# Designing a nanobody against a DUF4351 protein

The target is a DUF4351 domain-containing protein from Oscillatoriophycideae.

Target sequence: MEFLSTMEELAIERGEKIGLERGAKETYRQNILDLLERRFNSFPETLVKAVNKIDDLALLKQLLLETITVSSVSEFEELIKEDSFLEN

Starting nanobody, numbered sequentially along the chain: DVQLVESGGGLVQAGGSLRLSCAASGFPLGGYLMYWGRQAPGKGREWVSGIQPVSGRTAYASSVKGRFTISRDNAKNTLYLQMNNLKPEDTALYYCVKKPRGSDSRSKFNDEFFYWGQGTQVTVSS

Modelled complex:
């Protein structure tokens, strides 16, 4: 009984952490796109899809800061696109 | 300013393991193509492994595939190389390398335009 209650409490805490992290990621994704739109007015749909695929919260936070410093949407895209020279 | 500081090298017996770290500053590590390179005594620089910006997709030189694992921690802005089952031929100075961004940065492993750390020495004894 007490062991089972403890497992239930851990499961609830994990679910709350997952939900909060998911919400934070979604918020950062939207903020990135909103800031790019405000600074540059438009950007390609491929950028929206690329930003929405990012699933690392720390990276999303870093990229949000980059939206302030980049000179163009193309410069921002270079931060997130795959490079053809991965292999030598 | 871009800085790359490698650590974790040392002397290890064949079959042993080491974990290299590269502390990056001045840029978001996860937004750039990053490499590990190495230079053995009397030889040119050799590409070892790479990790894509954002996606984190990885690739390895055939000589290290299955033994080495590149990874990163974006929260710590740090790149790693886990080296297992080390061999004497892995003896080299290991470098963390940042590929510059831009549409014209299509060069393969090229030290003229790339940012290199100071390196960390790995010595594998038989």

Every structure and effect described here comes from computational prediction rather than measurement.

## 1. What does R57I do in CDR2?

The binder's R57 forms a salt bridge with the target's E82, and this design replaces it with isoleucine. Predicted binding is weaker, so the starting sequence remains the template. No reliable pose emerges, but isoleucine cannot pair with a carboxylate, and the lost charge is a likely cause.

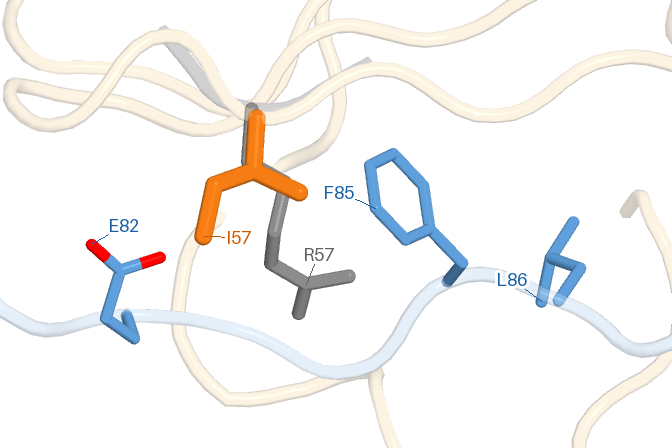
R57I near the target's E82, F85 and L86, with the old side chain in gray, the new one in orange and target residues in blue. In every panel, a dashed line is a polar contact in that particular model; the text goes by what most predictions agree on, which may be fewer bonds.

## 2. How does P53K change things?

P53, also in CDR2, only grazes the target's L79, I80 and K81. With lysine here, the nanobody is predicted to bind much more tightly, and P53K enters the template.

The lysine hydrogen-bonds to the target's backbone at E78, near the end of a helix. Helix ends expose carbonyl oxygens that suit a positively charged donor, which may explain the gain. The binder's R57 also picks up contact with L86, while a few contacts elsewhere, including Y32 against the target's L79, disappear.

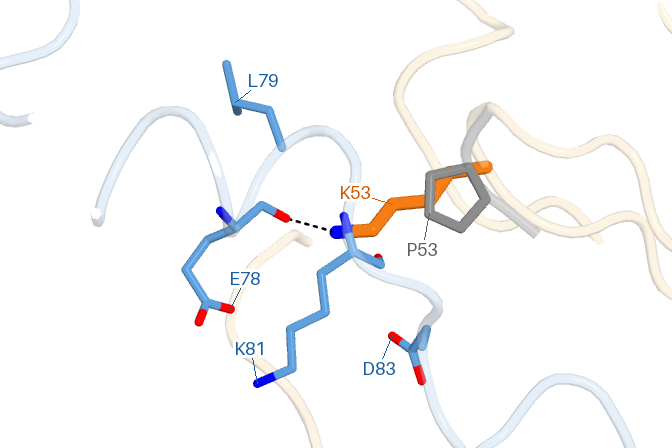
P53K with the target's E78, L79, K81 and D83.

## 3. Does I51V make a difference?

I51V trims a CDR2 side chain that makes only glancing contact with the target's L86. The mutation is predicted to be harmful and is left behind.

Valine brushes the target's F85 instead, and nearby contacts reshuffle. The binder's L33 trades L86 for F85, while its Y35 moves a backbone hydrogen bond from F85 to L86. The target's tail may sit less comfortably this way.

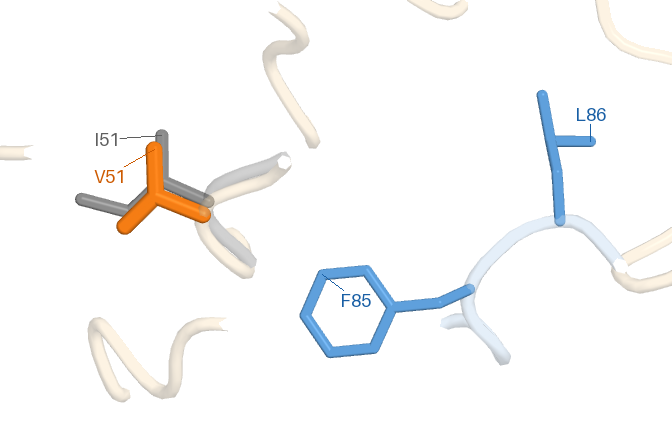
I51V beside the target's F85 and L86.

## 4. What comes of combining G30F, S55R and S105Y?

In the template, G30 of CDR1 skims the target's L59, S55 of CDR2 hydrogen-bonds to E82, and S105 of CDR3 lies lightly against F85. Together, the mutations are predicted to diminish binding, and the template stays.

F30 does nestle against the target's L59, Q62 and L63. However, R55 bonds to the target's backbone at A50 instead of to E82, Y105 finds no lasting partner, and the binder's V54 leaves I54 and L59. Those losses may outweigh the aromatic packing, though no single mutation can be blamed.

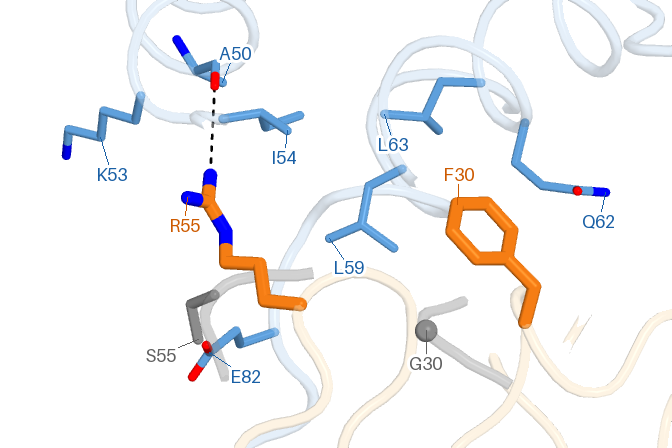
S55R and G30F with the target's A50, I54, L59, Q62, L63 and E82.

## 5. How do A59K, K99Y and S107K fare?

The binder's A59, in CDR2, rests on the target's L86 and E87. In CDR3, K99 makes a salt bridge with D83, and S107 just reaches F85. Predicted binding is far weaker with this trio, so none is kept.

The complex has no dependable pose to inspect. Tyrosine cannot reproduce the salt bridge, but either new lysine could also contribute to the drop.

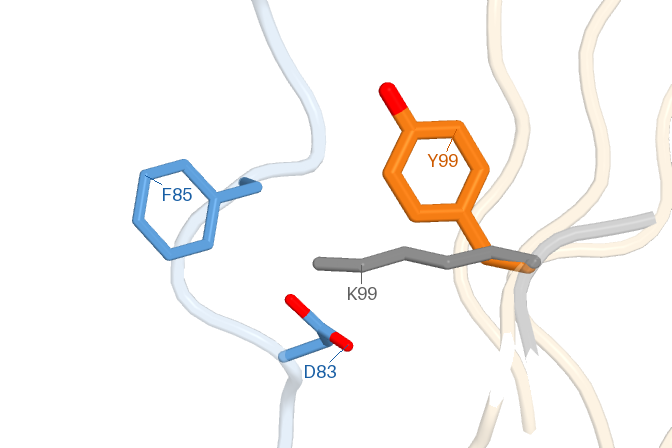
K99Y laid onto the earlier design's pose, with the target's D83 and F85.

## 6. What about P28I, Q52R and D104N?

P28 in CDR1 touches the target's Q62, and D104 in CDR3 grazes F85. Q52 in CDR2 fits against the target's E82, D83 and L86 and hydrogen-bonds to the backbone of D83. The combination is expected to hurt badly and is dropped.

The binding geometry becomes uncertain. Arginine might seem a natural partner for this acidic stretch, but it may be too long to preserve glutamine's backbone bond. The accompanying mutations keep that explanation tentative.

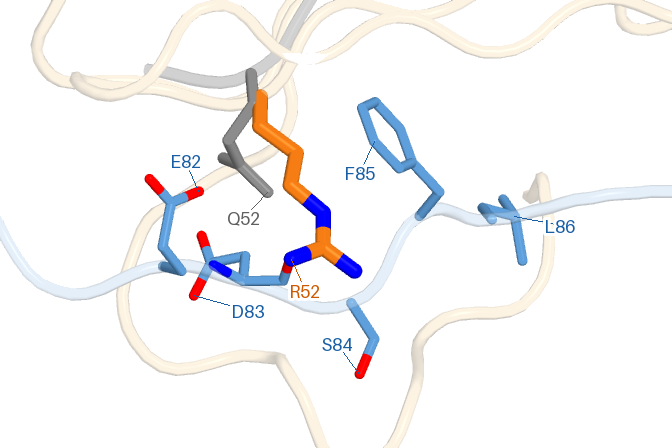
Q52R alongside the target's E82, D83, S84, F85 and L86.

## 7. Where do K99R, D104G and K108R lead?

All these mutations fall in CDR3, where K99 pairs with the target's D83, and D104 and K108 make slight contact with F85 and N88, respectively. This design is predicted to bind more weakly, leaving the template unchanged.

R99 lies against the target's F85 and no longer forms the salt bridge, despite retaining a positive charge. G104 has no stable contact, and R108 stays marginal. The missing bridge is one possible cause, and added loop flexibility from glycine is another.

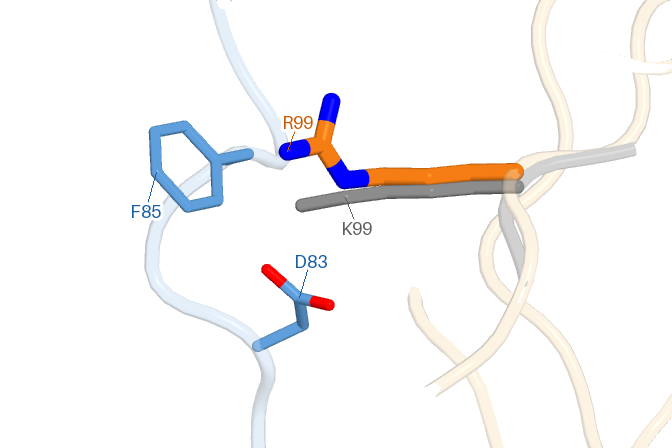
K99R with the target's D83 and F85.

## 8. What happens with G30L, L33F and I51L?

The binder's L33, in CDR1, sits against the target's D83 and L86, whereas G30 and I51 only skim L59 and L86, respectively. The set is predicted to be very harmful and is not adopted.

No convincing pose is found. Phenylalanine could crowd the target's tail, or leucine could disturb a loop shape that depends on glycine, but these possibilities cannot be separated.

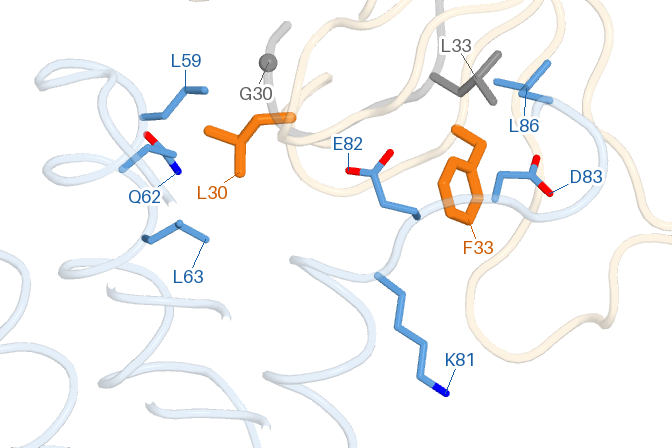
L33F and G30L with the target's L59, Q62, L63, D83 and L86.

## 9. What is the effect of R101P?

R101, in CDR3, leans on the target's L79. Putting proline there is predicted to diminish binding sharply, so the arginine stays.

Proline gives up L79 and only grazes the target's D83. The whole pose shifts, rearranging how the binder's L33, Y35 and W47 meet the tail. Proline's short reach and constrained backbone probably both play a part.

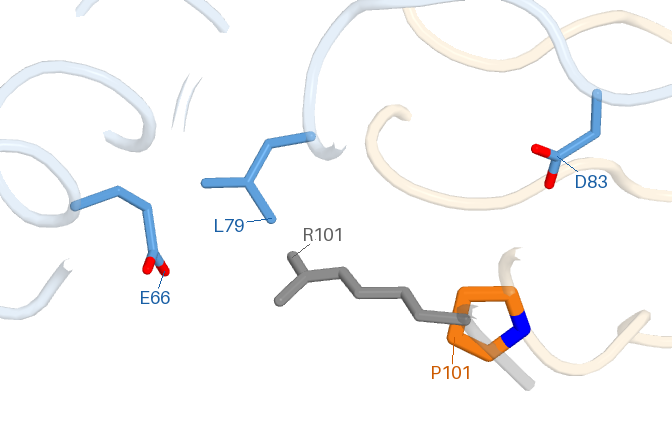
R101P with the target's E66, L79 and D83.

## 10. How do G31L, S103H and D104R play out?

Each original residue makes only faint contact: G31 in CDR1 with the target's L59, and S103 and D104 in CDR3 with D83 and F85, respectively. Predicted binding is stronger, and all three mutations join P53K in the template.

L31 settles against the target's L63 and E66, while H103 and R104 have no persistent partners. The binder's K53 gains a backbone hydrogen bond to L79, although K99 loses its packing against D83. Leucine covering a partly hydrophobic helix surface is an attractive explanation, but the added positive charge could also suit this acidic region. Neither is tested alone.

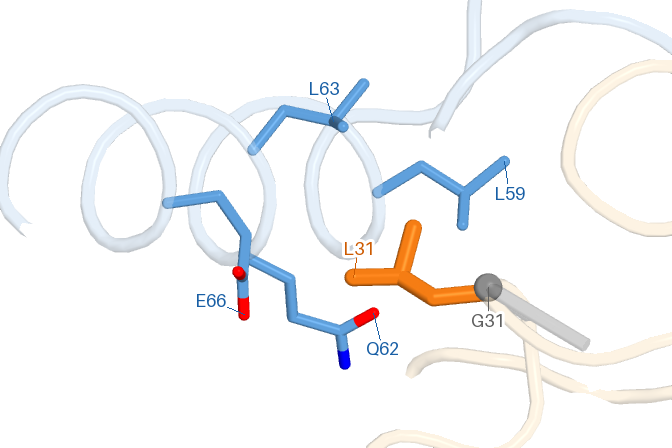
G31L with the target's L59, Q62, L63 and E66.

## 11. What does Q52V do on its own?

The binder's Q52 still lies against the target's E82 and D83 and hydrogen-bonds to the D83 backbone. With valine, the design is predicted to bind much more weakly, so glutamine is retained.

V52 contacts the target's F85, but its side chain cannot form hydrogen bonds. The neighboring K53 also loses its bond to the target's L79. Glutamine therefore seems to both grip the backbone and help position its neighbor.

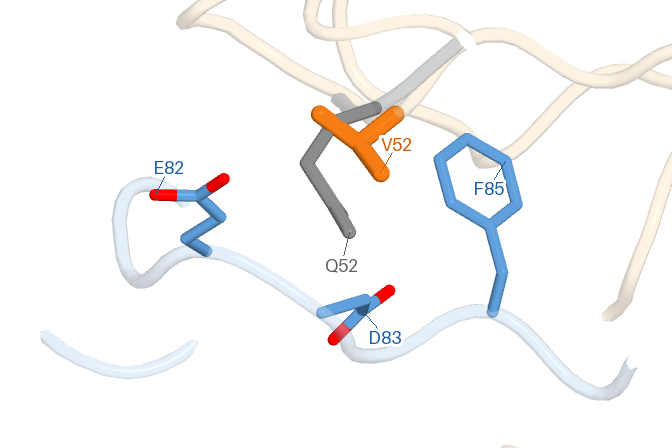
Q52V with the target's E82, D83 and F85.

## 12. How does the interface respond to K53L?

By now the binder's K53 hydrogen-bonds to the target's backbone at E78, L79 and K81, and also touches D83. Swapping in leucine is expected to hurt greatly, and the lysine remains.

Leucine fits against the target's K81, E82 and D83 but makes none of those bonds. Since the original proline is also much poorer, this site appears to want a charged donor more than hydrophobic bulk.

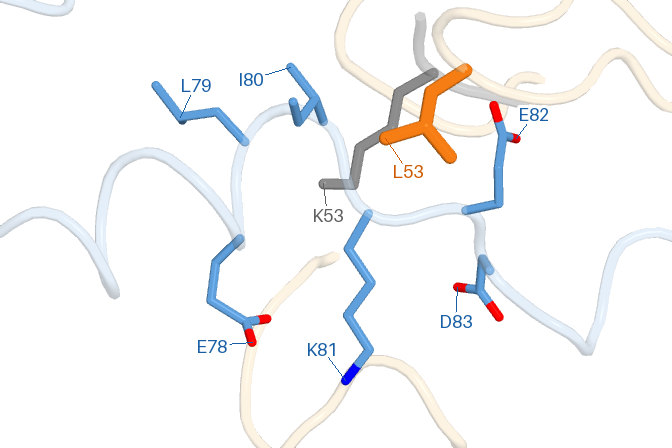
K53L with the target's E78, L79, I80, K81, E82 and D83.

## 13. Does F114W matter?

F114, late in CDR3, has no consistent contact with the target. Enlarging it to tryptophan is predicted to be harmless but brings no clear benefit, so the template keeps phenylalanine.

W114 reaches the target's L86, as does the binder's F109. Extra packing on this part of the tail seems to add little.

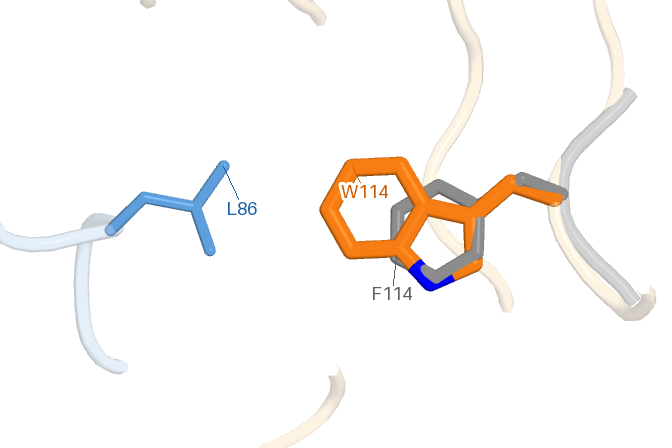
F114W next to the target's L86.

## 14. And A59N?

In the current template, the binder's A59 no longer holds a steady contact with the target. Predicted binding is about the same with asparagine, and the mutation is not carried forward.

N59 touches the target's F85. The position appears to tolerate a small polar residue without profiting from the new contact.

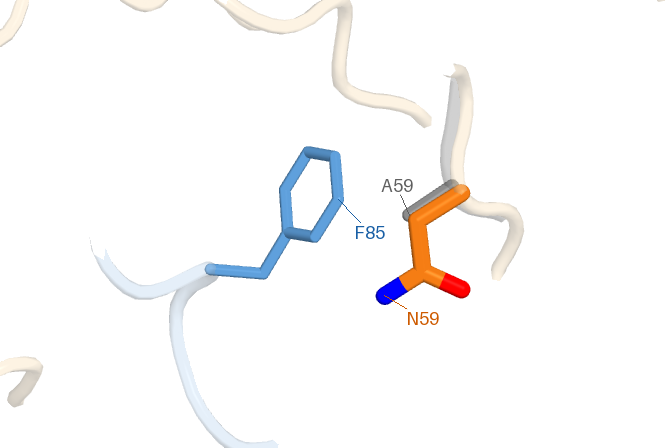
A59N next to the target's F85.

## 15. What follows from L31V, I51V and R101V?

The binder's L31 covers the target's L63 and E66, I51 has no regular partner, and R101 rests on L79. With valine at all three positions, predicted binding is much weaker, and the template stands.

V31 keeps the target's L63 but loses E66, V51 brushes L86, and V101 touches E78 and L79. These modest contact changes do not fully explain so large a drop. Shorter reach at 31 and lost charge at 101 may contribute, and I51V was already unfavorable alone in an earlier template.

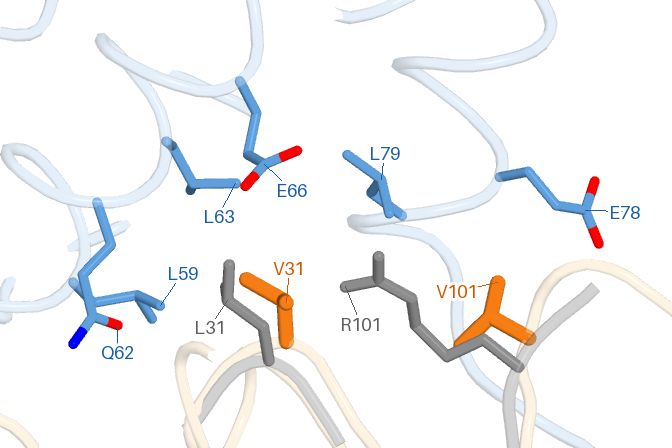
L31V and R101V with the target's L63, E66, E78 and L79.

## 16. What do G30L, K53Y and S105H do together?

The binder's G30 skims the target's L59, K53 bonds to the backbone at E78, L79 and K81, and S105 has no lasting contact. This combination is predicted to be highly harmful and is set aside.

There is no trustworthy pose. Losing lysine is a likely cause given the K53L result, although G30L also appears in another design that fares very poorly.

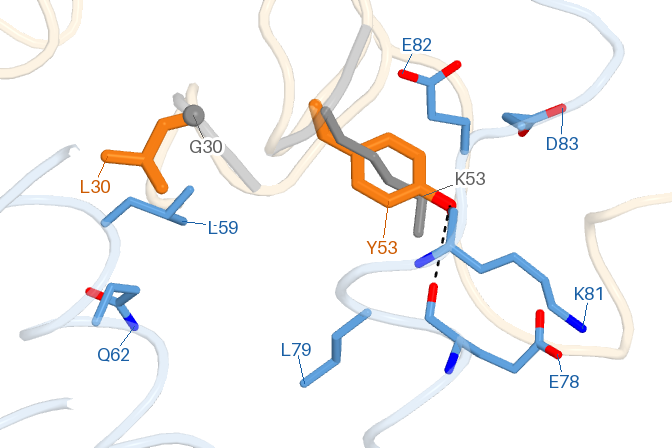
K53Y and G30L with the target's L59, Q62, E78, L79, K81 and D83.

## What does this target want from a binder?

The best sequence is design 10, carrying G31L, P53K, S103H and D104R. It is predicted to bind much more tightly than the starting nanobody, with a confidently modelled interface.

Final sequence: DVQLVESGGGLVQAGGSLRLSCAASGFPLGLYLMYWGRQAPGKGREWVSGIQKVSGRTAYASSVKGRFTISRDNAKNTLYLQMNNLKPEDTALYYCVKKPRGHRSRSKFNDEFFYWGQGTQVTVSS

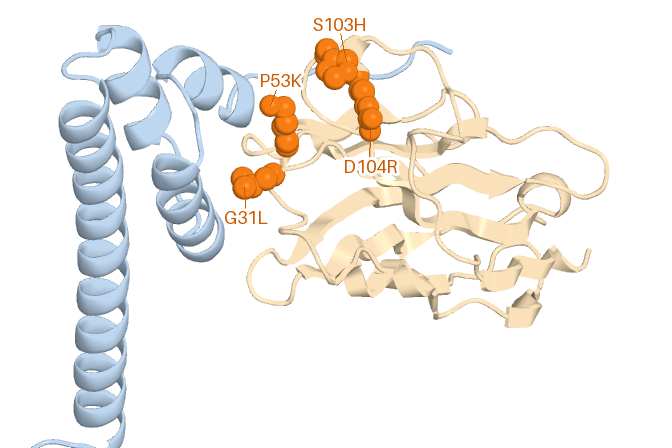
The final complex, with the target in pale blue, the binder in pale orange and side chains that differ from the start as orange spheres.

Above all, the predictions favor a polar CDR2 facing the target's E78 to D83 stretch. The binder needs lysine at 53 and glutamine at 52 to hydrogen-bond to the exposed backbone, while R57 and S55 engage the target's E82. Hydrophobic replacements at 52, 53 and 57 each weaken predicted binding.

Around that core, the modelled interface relies on packing. The binder's L31 meets the target's L63 and E66, V54 meets I54 and I80, and the long side chain of R101 meets L79. Framework residue N74 hydrogen-bonds to the target's D56, and the binder's L33, Y35 and W47 line the tail.

The predictions argue against proline at binder position 101 and against shortening I51. They also lean toward keeping G30 and K99, though those are only changed in combination. Extra contact with the target's F85 or L86 brings no clear predicted gain, and is a poor trade for a backbone hydrogen bond.